Interviewer: What is the target, and where does the binder sit?

Designer: It is a Protein Smg homolog from Gammaproteobacteria, possibly a single domain. The site is mostly helical, mixing aromatic and aliphatic side chains with charged ones. All structures and binding outcomes here are predictions, with no measurements behind them.

Interviewer: The target sequence is: MYTVEEYRKIDTAGQGFLMFLEQINVLDATTREMVIDRVMDLDAASISLEDLKWVVLMVLFNVPGKETAYAQMEDLIFDEVDGPLH

The starting minibinder, 82 residues long, is: SEIERVLRRLESGARVMLEYARDYAAAARRGEADDPATVALAAFVKSIAERLLREAEDNEDELDPEDYEEIVRKLREALRLL

Modelled complex:
Amino acid sequence: MYTVEEYRKIDTAGQGFLMFLEQINVLDATTREMVIDRVMDLDAASISLEDLKWVVLMVLFNVPGKETAYAQMEDLIFDEVDGPLH
Amino acid sequence: SEIERVLRRLESGARVMLEYARDYAAAARRGEADDPATVALAAFVKSIAERLLREAEDNEDELDPEDYEEIVRKLREALRLL
């Protein structure tokens, strides 16, 4: 569950995107929390969906054993195919 | 359109990479950026910034000049900090 501050910084679309990534096993509970922690460290008042994709990529890069998830996320960013959120 | 997707990627990527680079530089000045995970992530971010800079340059003729200049400025600043 998101805190009030987290909910304010990650809008509904971003939250839906993180839920989608968890559903398709790109994120798990641990890496999702790492993504949220990284987002909360950013200076911006809120984060766009596009910015969130980059944060996810950076988190997955830095976690041993997440190479398949990283490749899936890289494809989402650079191949720009329509996902559930565009 | 494809150029609109490229612009979104470049704008967002430049912003996020620069923000990370600034955080990294501040941590490095405090002596708090020497652990292997931080070193690896910084190198990764540098490689991404270089890739985005090449993509911006490859698309210069199709991008609005103001957008191009801002994207390149951010990416070069990020690279200078890393």

Binder Tyr20 grazes target Arg38, while binder Phe44 rests against target Leu57, Met58, Phe61 and Tyr70. Might Y20R+F44Y bind more poorly?

Designer: Yes, far poorer binding is expected, and no reliable pose emerges. The arginine may repel target Arg38, or the added hydroxyl may suit the hydrophobic patch badly. The starting design remains our template, the best so far, on which each mutant is built.

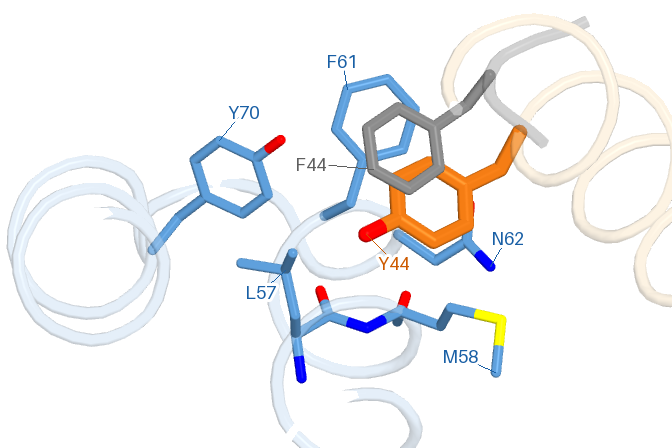
F44Y near target Leu57, Met58, Phe61 and Tyr70, with the old side chain gray, the new one orange and target residues blue. In every panel, a dashed line is a polar contact in that particular model; the text counts only contacts that most of the models share.

Interviewer: Binder Gly13 and Tyr20 brush target Trp54 and Arg38, respectively. Binder Glu19 touches target Leu42 and hydrogen-bonds to the Asp43 backbone. Does G13D+E19L+Y20M change the binder's hold?

Designer: Yes, it is predicted to lose hold badly, leaving its placement uncertain. Aspartate may crowd target Trp54 where glycine leaves room, though any of the three mutations could contribute.

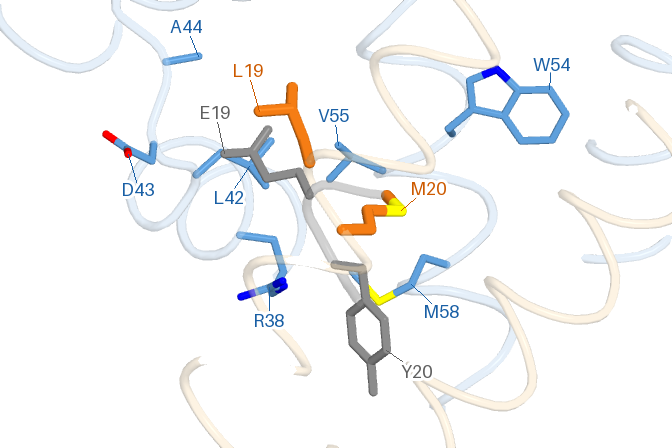
E19L+Y20M with target Arg38, Leu42, Asp43 and Met58.

Interviewer: Should F44I alone, replacing the ring against target Met58 and Phe61, go into affinity maturation?

Designer: No, it severely undermines predicted binding, with no dependable pose. Hydrophobicity alone seems insufficient here: a short, beta-branched side chain probably cannot reach across the patch.

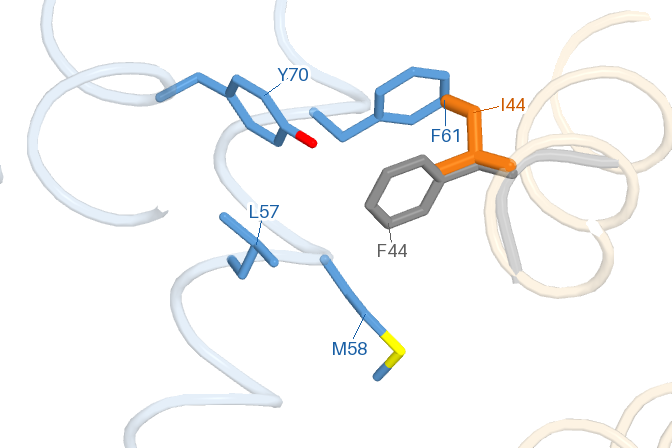
F44I overlaid on the template's pose, beside target Leu57, Met58, Phe61 and Tyr70.

Interviewer: Binder Ile48 touches target Trp54, while binder Ala43 and Glu50 make no lasting contact. Verdict on A43R+I48M+E50R?

Designer: Strongly beneficial in the predictions, so this becomes the template. The pose shifts, and binder Met48 reaches target Trp54 and Phe78. Binder Tyr20 gains target Met58, and binder Leu52 gains target Phe78. Flexible methionine may fit the aromatics better, and the arginines may complement an acidic target from a distance, but their contributions cannot be separated.

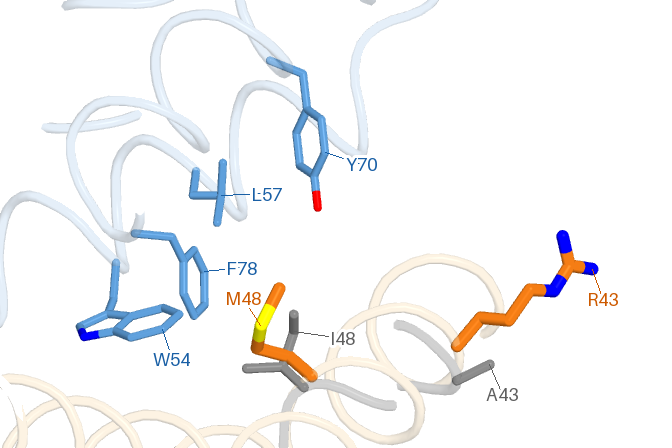
A43R+I48M with target Trp54, Leu57, Tyr70 and Phe78.

Interviewer: Binder Val6 has no steady partner. Binder Arg9 meets target Trp54, Ile77 and Phe78 and pairs with Glu80, while binder Ser12 hydrogen-bonds to target Glu50, Asp51 and Trp54. Explain what V6N+R9F+S12R does.

Designer: It greatly impairs modelled binding, and no clear pose remains. Phenylalanine cannot make arginine's polar bonds, and arginine is probably too large for the serine's space.

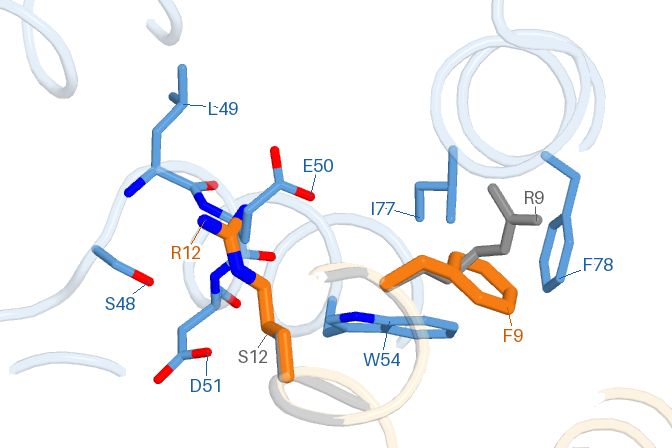
R9F+S12R overlaid on the template's pose, near target Glu50, Asp51, Trp54, Ile77 and Phe78.

Interviewer: Binder Glu19 now only skims target Leu42 and Asp43. Would you expect E19Q to destabilise the complex?

Designer: No, the complex is predicted to be stabilised, and the mutation is carried forward. Gln19 still only skims them, but binder Arg5 gains a hydrogen bond to the target's Glu80 backbone, and binder Arg8 meets target Glu50. Removing a negative charge near target Asp43 plausibly eases repulsion.

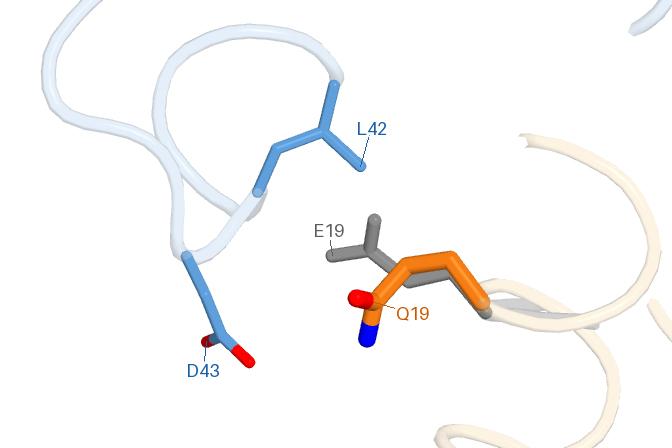
E19Q beside target Leu42 and Asp43.

Interviewer: Take that glutamine together with binder Phe44, now against target Leu57, Met58 and Phe61. Might Q19I+F44K bind more poorly?

Designer: No, it is expected to bind better and becomes the template. Binder Ile19 settles against target Leu42. Binder Lys44 lies along target Met58, Phe61 and Tyr70, hydrogen-bonding to the last. Binder Met17 and Tyr20 gain packing, although Ser12 loses its bonds to the target backbone. Lysine may offer both hydrocarbon reach and a polar tip, and isoleucine suits a leucine neighbour, but either could drive the gain.

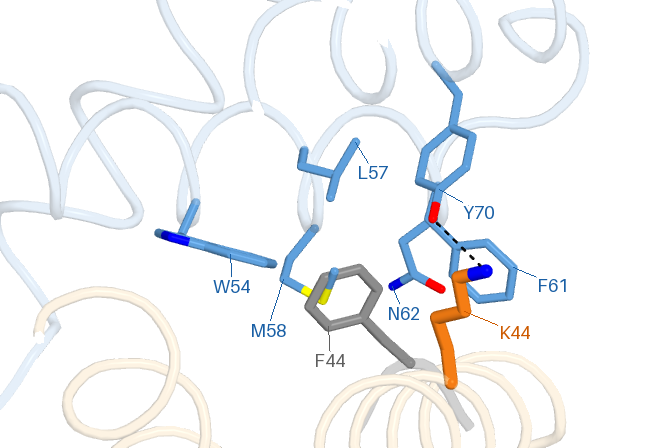
F44K among target Met58, Phe61 and Tyr70.

Interviewer: G13N+V16Q+K44S replaces that lysine, the glycine beside target Trp54, and the valine against target Asp51 and Trp54. Does the binder hold on any differently?

Designer: Yes, its computed hold is far weaker, with no trustworthy pose. Serine probably lacks lysine's reach, while the two amides may crowd the tryptophan.

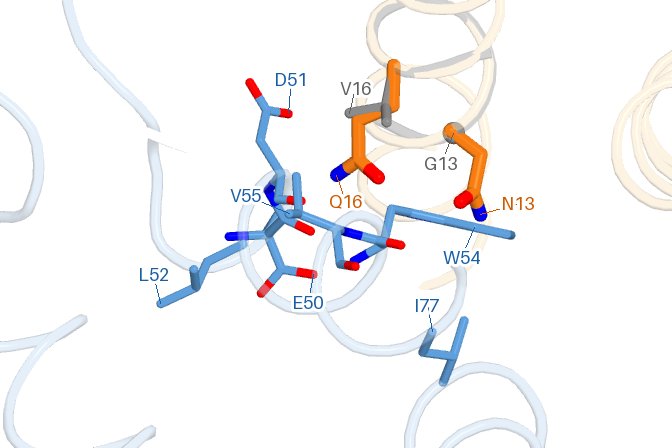
G13N+V16Q overlaid on the template's pose, near target Asp51, Trp54 and Val55.

Interviewer: Binder Met17 contacts target Trp54 and Met58, binder Ile19 target Leu42, and binder Leu52 target Trp54 and Phe78. Should M17R+I19N+L52I go forward?

Designer: No, predicted binding falls sharply and the binder cannot be placed reliably. Putting charged and polar groups at hydrophobic contacts is a likely cost, and the altered branching at 52 may add to it.

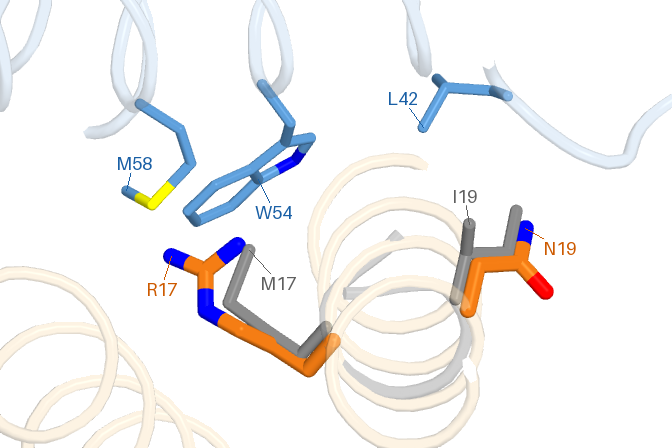
M17R+I19N overlaid on the template's pose, with target Leu42, Trp54 and Met58.

Interviewer: Binder Arg43 has no stable contact, Lys44 bonds to target Tyr70, and binder Met48 spans target Trp54 and Phe78. Verdict on R43A+K44H+M48I?

Designer: Neutral, as predicted, so the template stays. Histidine keeps lysine's packing partners and hydrogen bond, while isoleucine touches target Trp54 and Met58. Neither Arg43 nor Met48 appears indispensable to this binder.

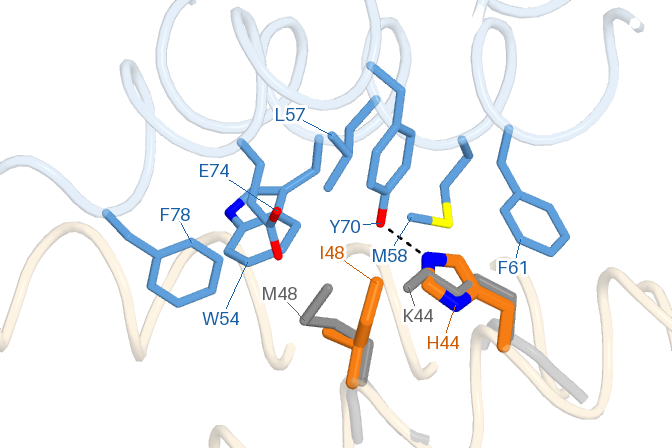
K44H+M48I with target Trp54, Met58, Phe61, Tyr70 and Phe78.

Interviewer: Binder Arg9 and Leu52 both lean on target Trp54 and Phe78, and the arginine hydrogen-bonds to the target's Ile77 backbone. Explain what R9E+L52I does.

Designer: It heavily impairs predicted binding. Binder Glu9 forms a salt bridge with target Lys53 but loses arginine's contacts, and binder Ile52 misses target Phe78. The new charge pair apparently cannot repay the lost packing around the aromatics.

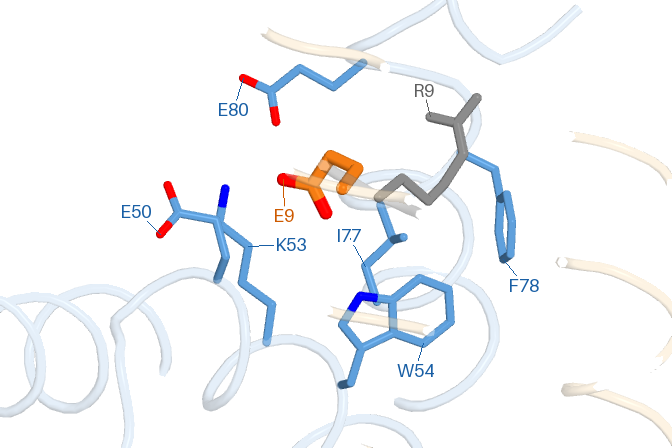
R9E near target Lys53, Trp54, Ile77 and Phe78.

Interviewer: Binder Arg15 forms a salt bridge with target Asp51. Would R15Y+L52Y, which also replaces that same leucine, destabilise the complex?

Designer: Yes, severe destabilisation is expected, with no convincing pose. Tyrosine cannot supply the charge at 15 and may be too bulky at 52.

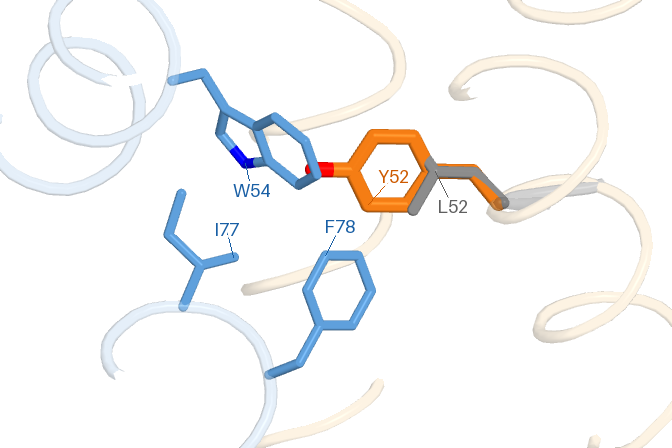
L52Y overlaid on the template's pose, beside target Trp54, Ile77 and Phe78.

Interviewer: Binder Ile19 and Leu41 touch target Leu42 and Met58, respectively. Might the I19M+L41Y mutant bind more poorly?

Designer: Yes, poorer binding is expected. Methionine retains target Leu42, and tyrosine reaches target Met58, Phe61 and Asn62. Binder Ser12 switches its hydrogen bond from target Trp54 to Asp51. These contacts do not clearly explain the decline.

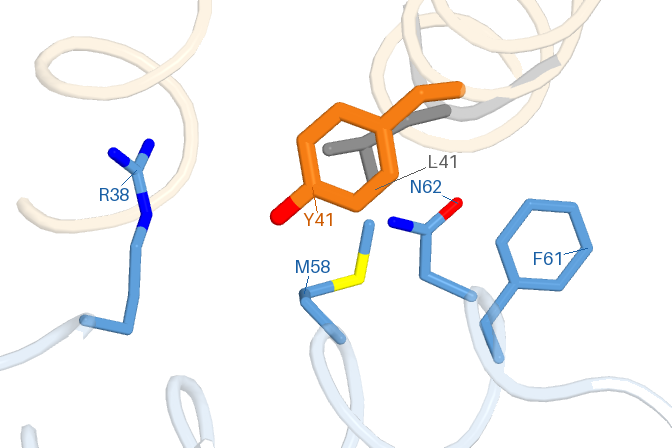
L41Y with target Met58, Phe61 and Asn62.

Interviewer: Binder Ser12 nestles against target Glu50 and Asp51 and bonds to Trp54, while binder Arg15 pairs with that aspartate. If we swap in S12I+R15E, does the hold change?

Designer: Yes, the modelled hold is much weaker, in a different pose. Isoleucine meets target Asp51, Trp54 and Val55, while glutamate moves to target Leu42 and the Asp43 backbone. Charge reversal and extra bulk may together displace the helix.

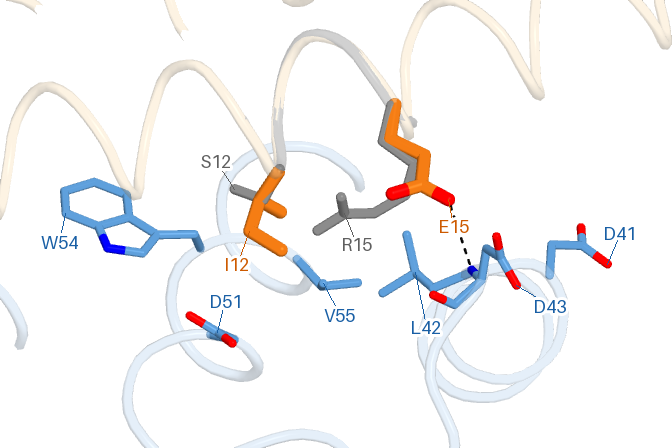
S12I+R15E with the old binder overlaid on the new pose, near target Leu42, Asp43, Asp51 and Trp54.

Interviewer: Binder Asp23 has a salt bridge to target Arg38, and binder Ala40 grazes target Phe61. Should D23N+A40S enter affinity maturation?

Designer: No, it is predicted to undermine binding. Serine still grazes the ring, but the salt bridge disappears, along with binder Tyr20's packing against target Arg38 and binder Ser12's bond to target Trp54. Those losses may matter collectively.

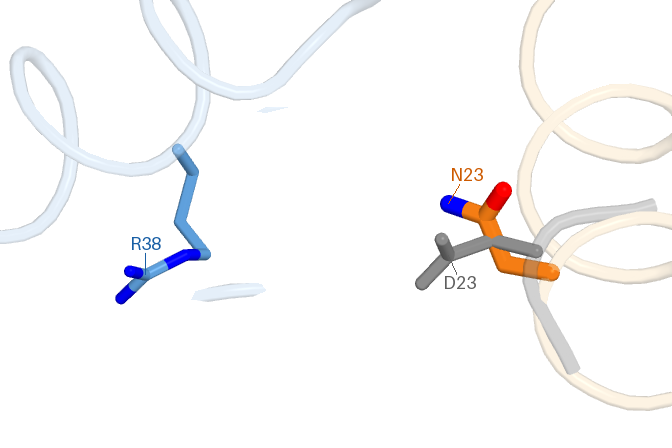
D23N beside target Arg38.

Interviewer: S12A+D23A+M48I replaces the serine bonded to target Trp54, the aspartate paired with target Arg38, and the methionine on target Trp54 and Phe78. Your verdict?

Designer: Predicted to be neutral, leaving the template unchanged. Binder Ala12 still fits against target Glu50 and Asp51, and binder Ile48 meets target Trp54 and Met58. The salt bridge is gone here too, so its loss alone probably does not explain the previous mutant. At 12, smallness may matter more than hydrogen bonding.

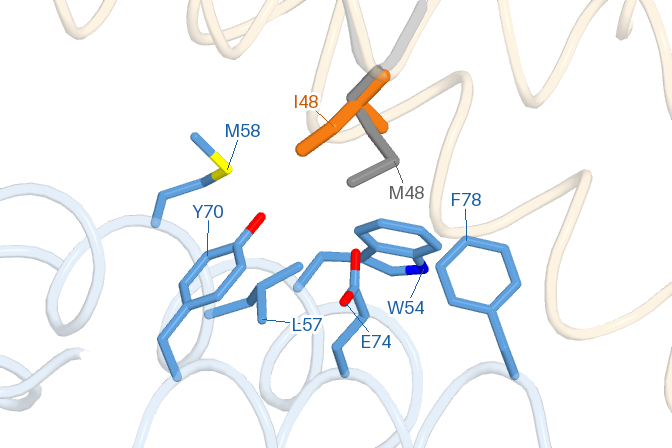
M48I among target Trp54, Met58 and Phe78.

Interviewer: Binder Glu55 only just reaches target Phe78. Explain what E55L does.

Designer: It impairs computed binding. Leucine finds no steady partner, and binder Arg9 loses its packing against target Trp54 and Ile77. The glutamate may help position that arginine, though this is an inference.

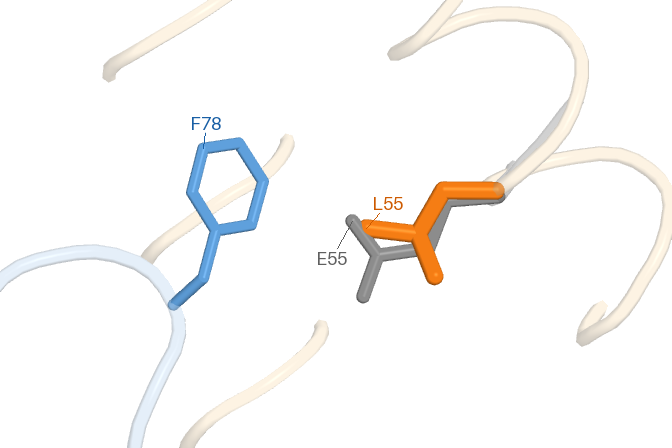
E55L near target Phe78.

Interviewer: Which design comes out best overall?

Designer: The template carrying E19I+A43R+F44K+I48M+E50R, which has a confidently modelled interface and is predicted to bind far better than the start. Its sequence is: SEIERVLRRLESGARVMLIYARDYAAAARRGEADDPATVALARKVKSMARRLLREAEDNEDELDPEDYEEIVRKLREALRLL

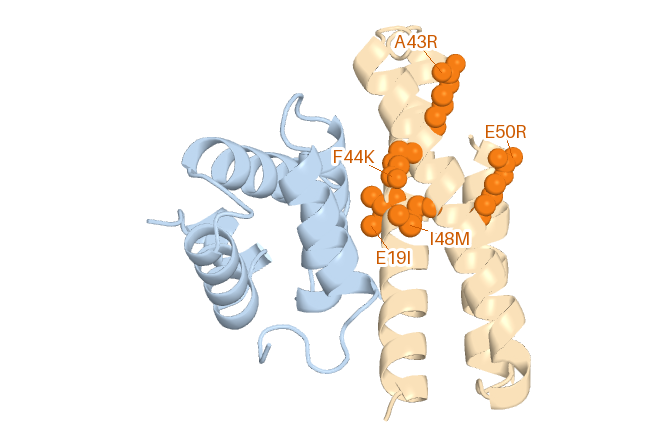
The final complex, with the target pale blue, the binder pale orange and side chains that differ from the start as orange spheres.

Interviewer: What does this target want from a binder?

Designer: The predictions favor covering target Trp54, Met58 and Phe78 with hydrophobic binder residues: Val16, Met17, Leu41, Leu52, and methionine or isoleucine at 48. Around these, binder Arg9 reaches the target's Ile77 backbone, binder Arg15 and Arg51 pair with target Asp51 and Glu74, and binder Tyr20 meets target Arg38.

On the binder, they also favor serine or alanine at 12, glycine at 13, an uncharged residue such as isoleucine at 19, and glutamate at 55. Position 44 suits lysine or histidine, which combine reach with a polar group. They argue against isoleucine at 44 and leucine at 55 and, less certainly because those mutations come in combinations, against bulk at 12 or 13, acids at 9 or 15, and replacing Leu52.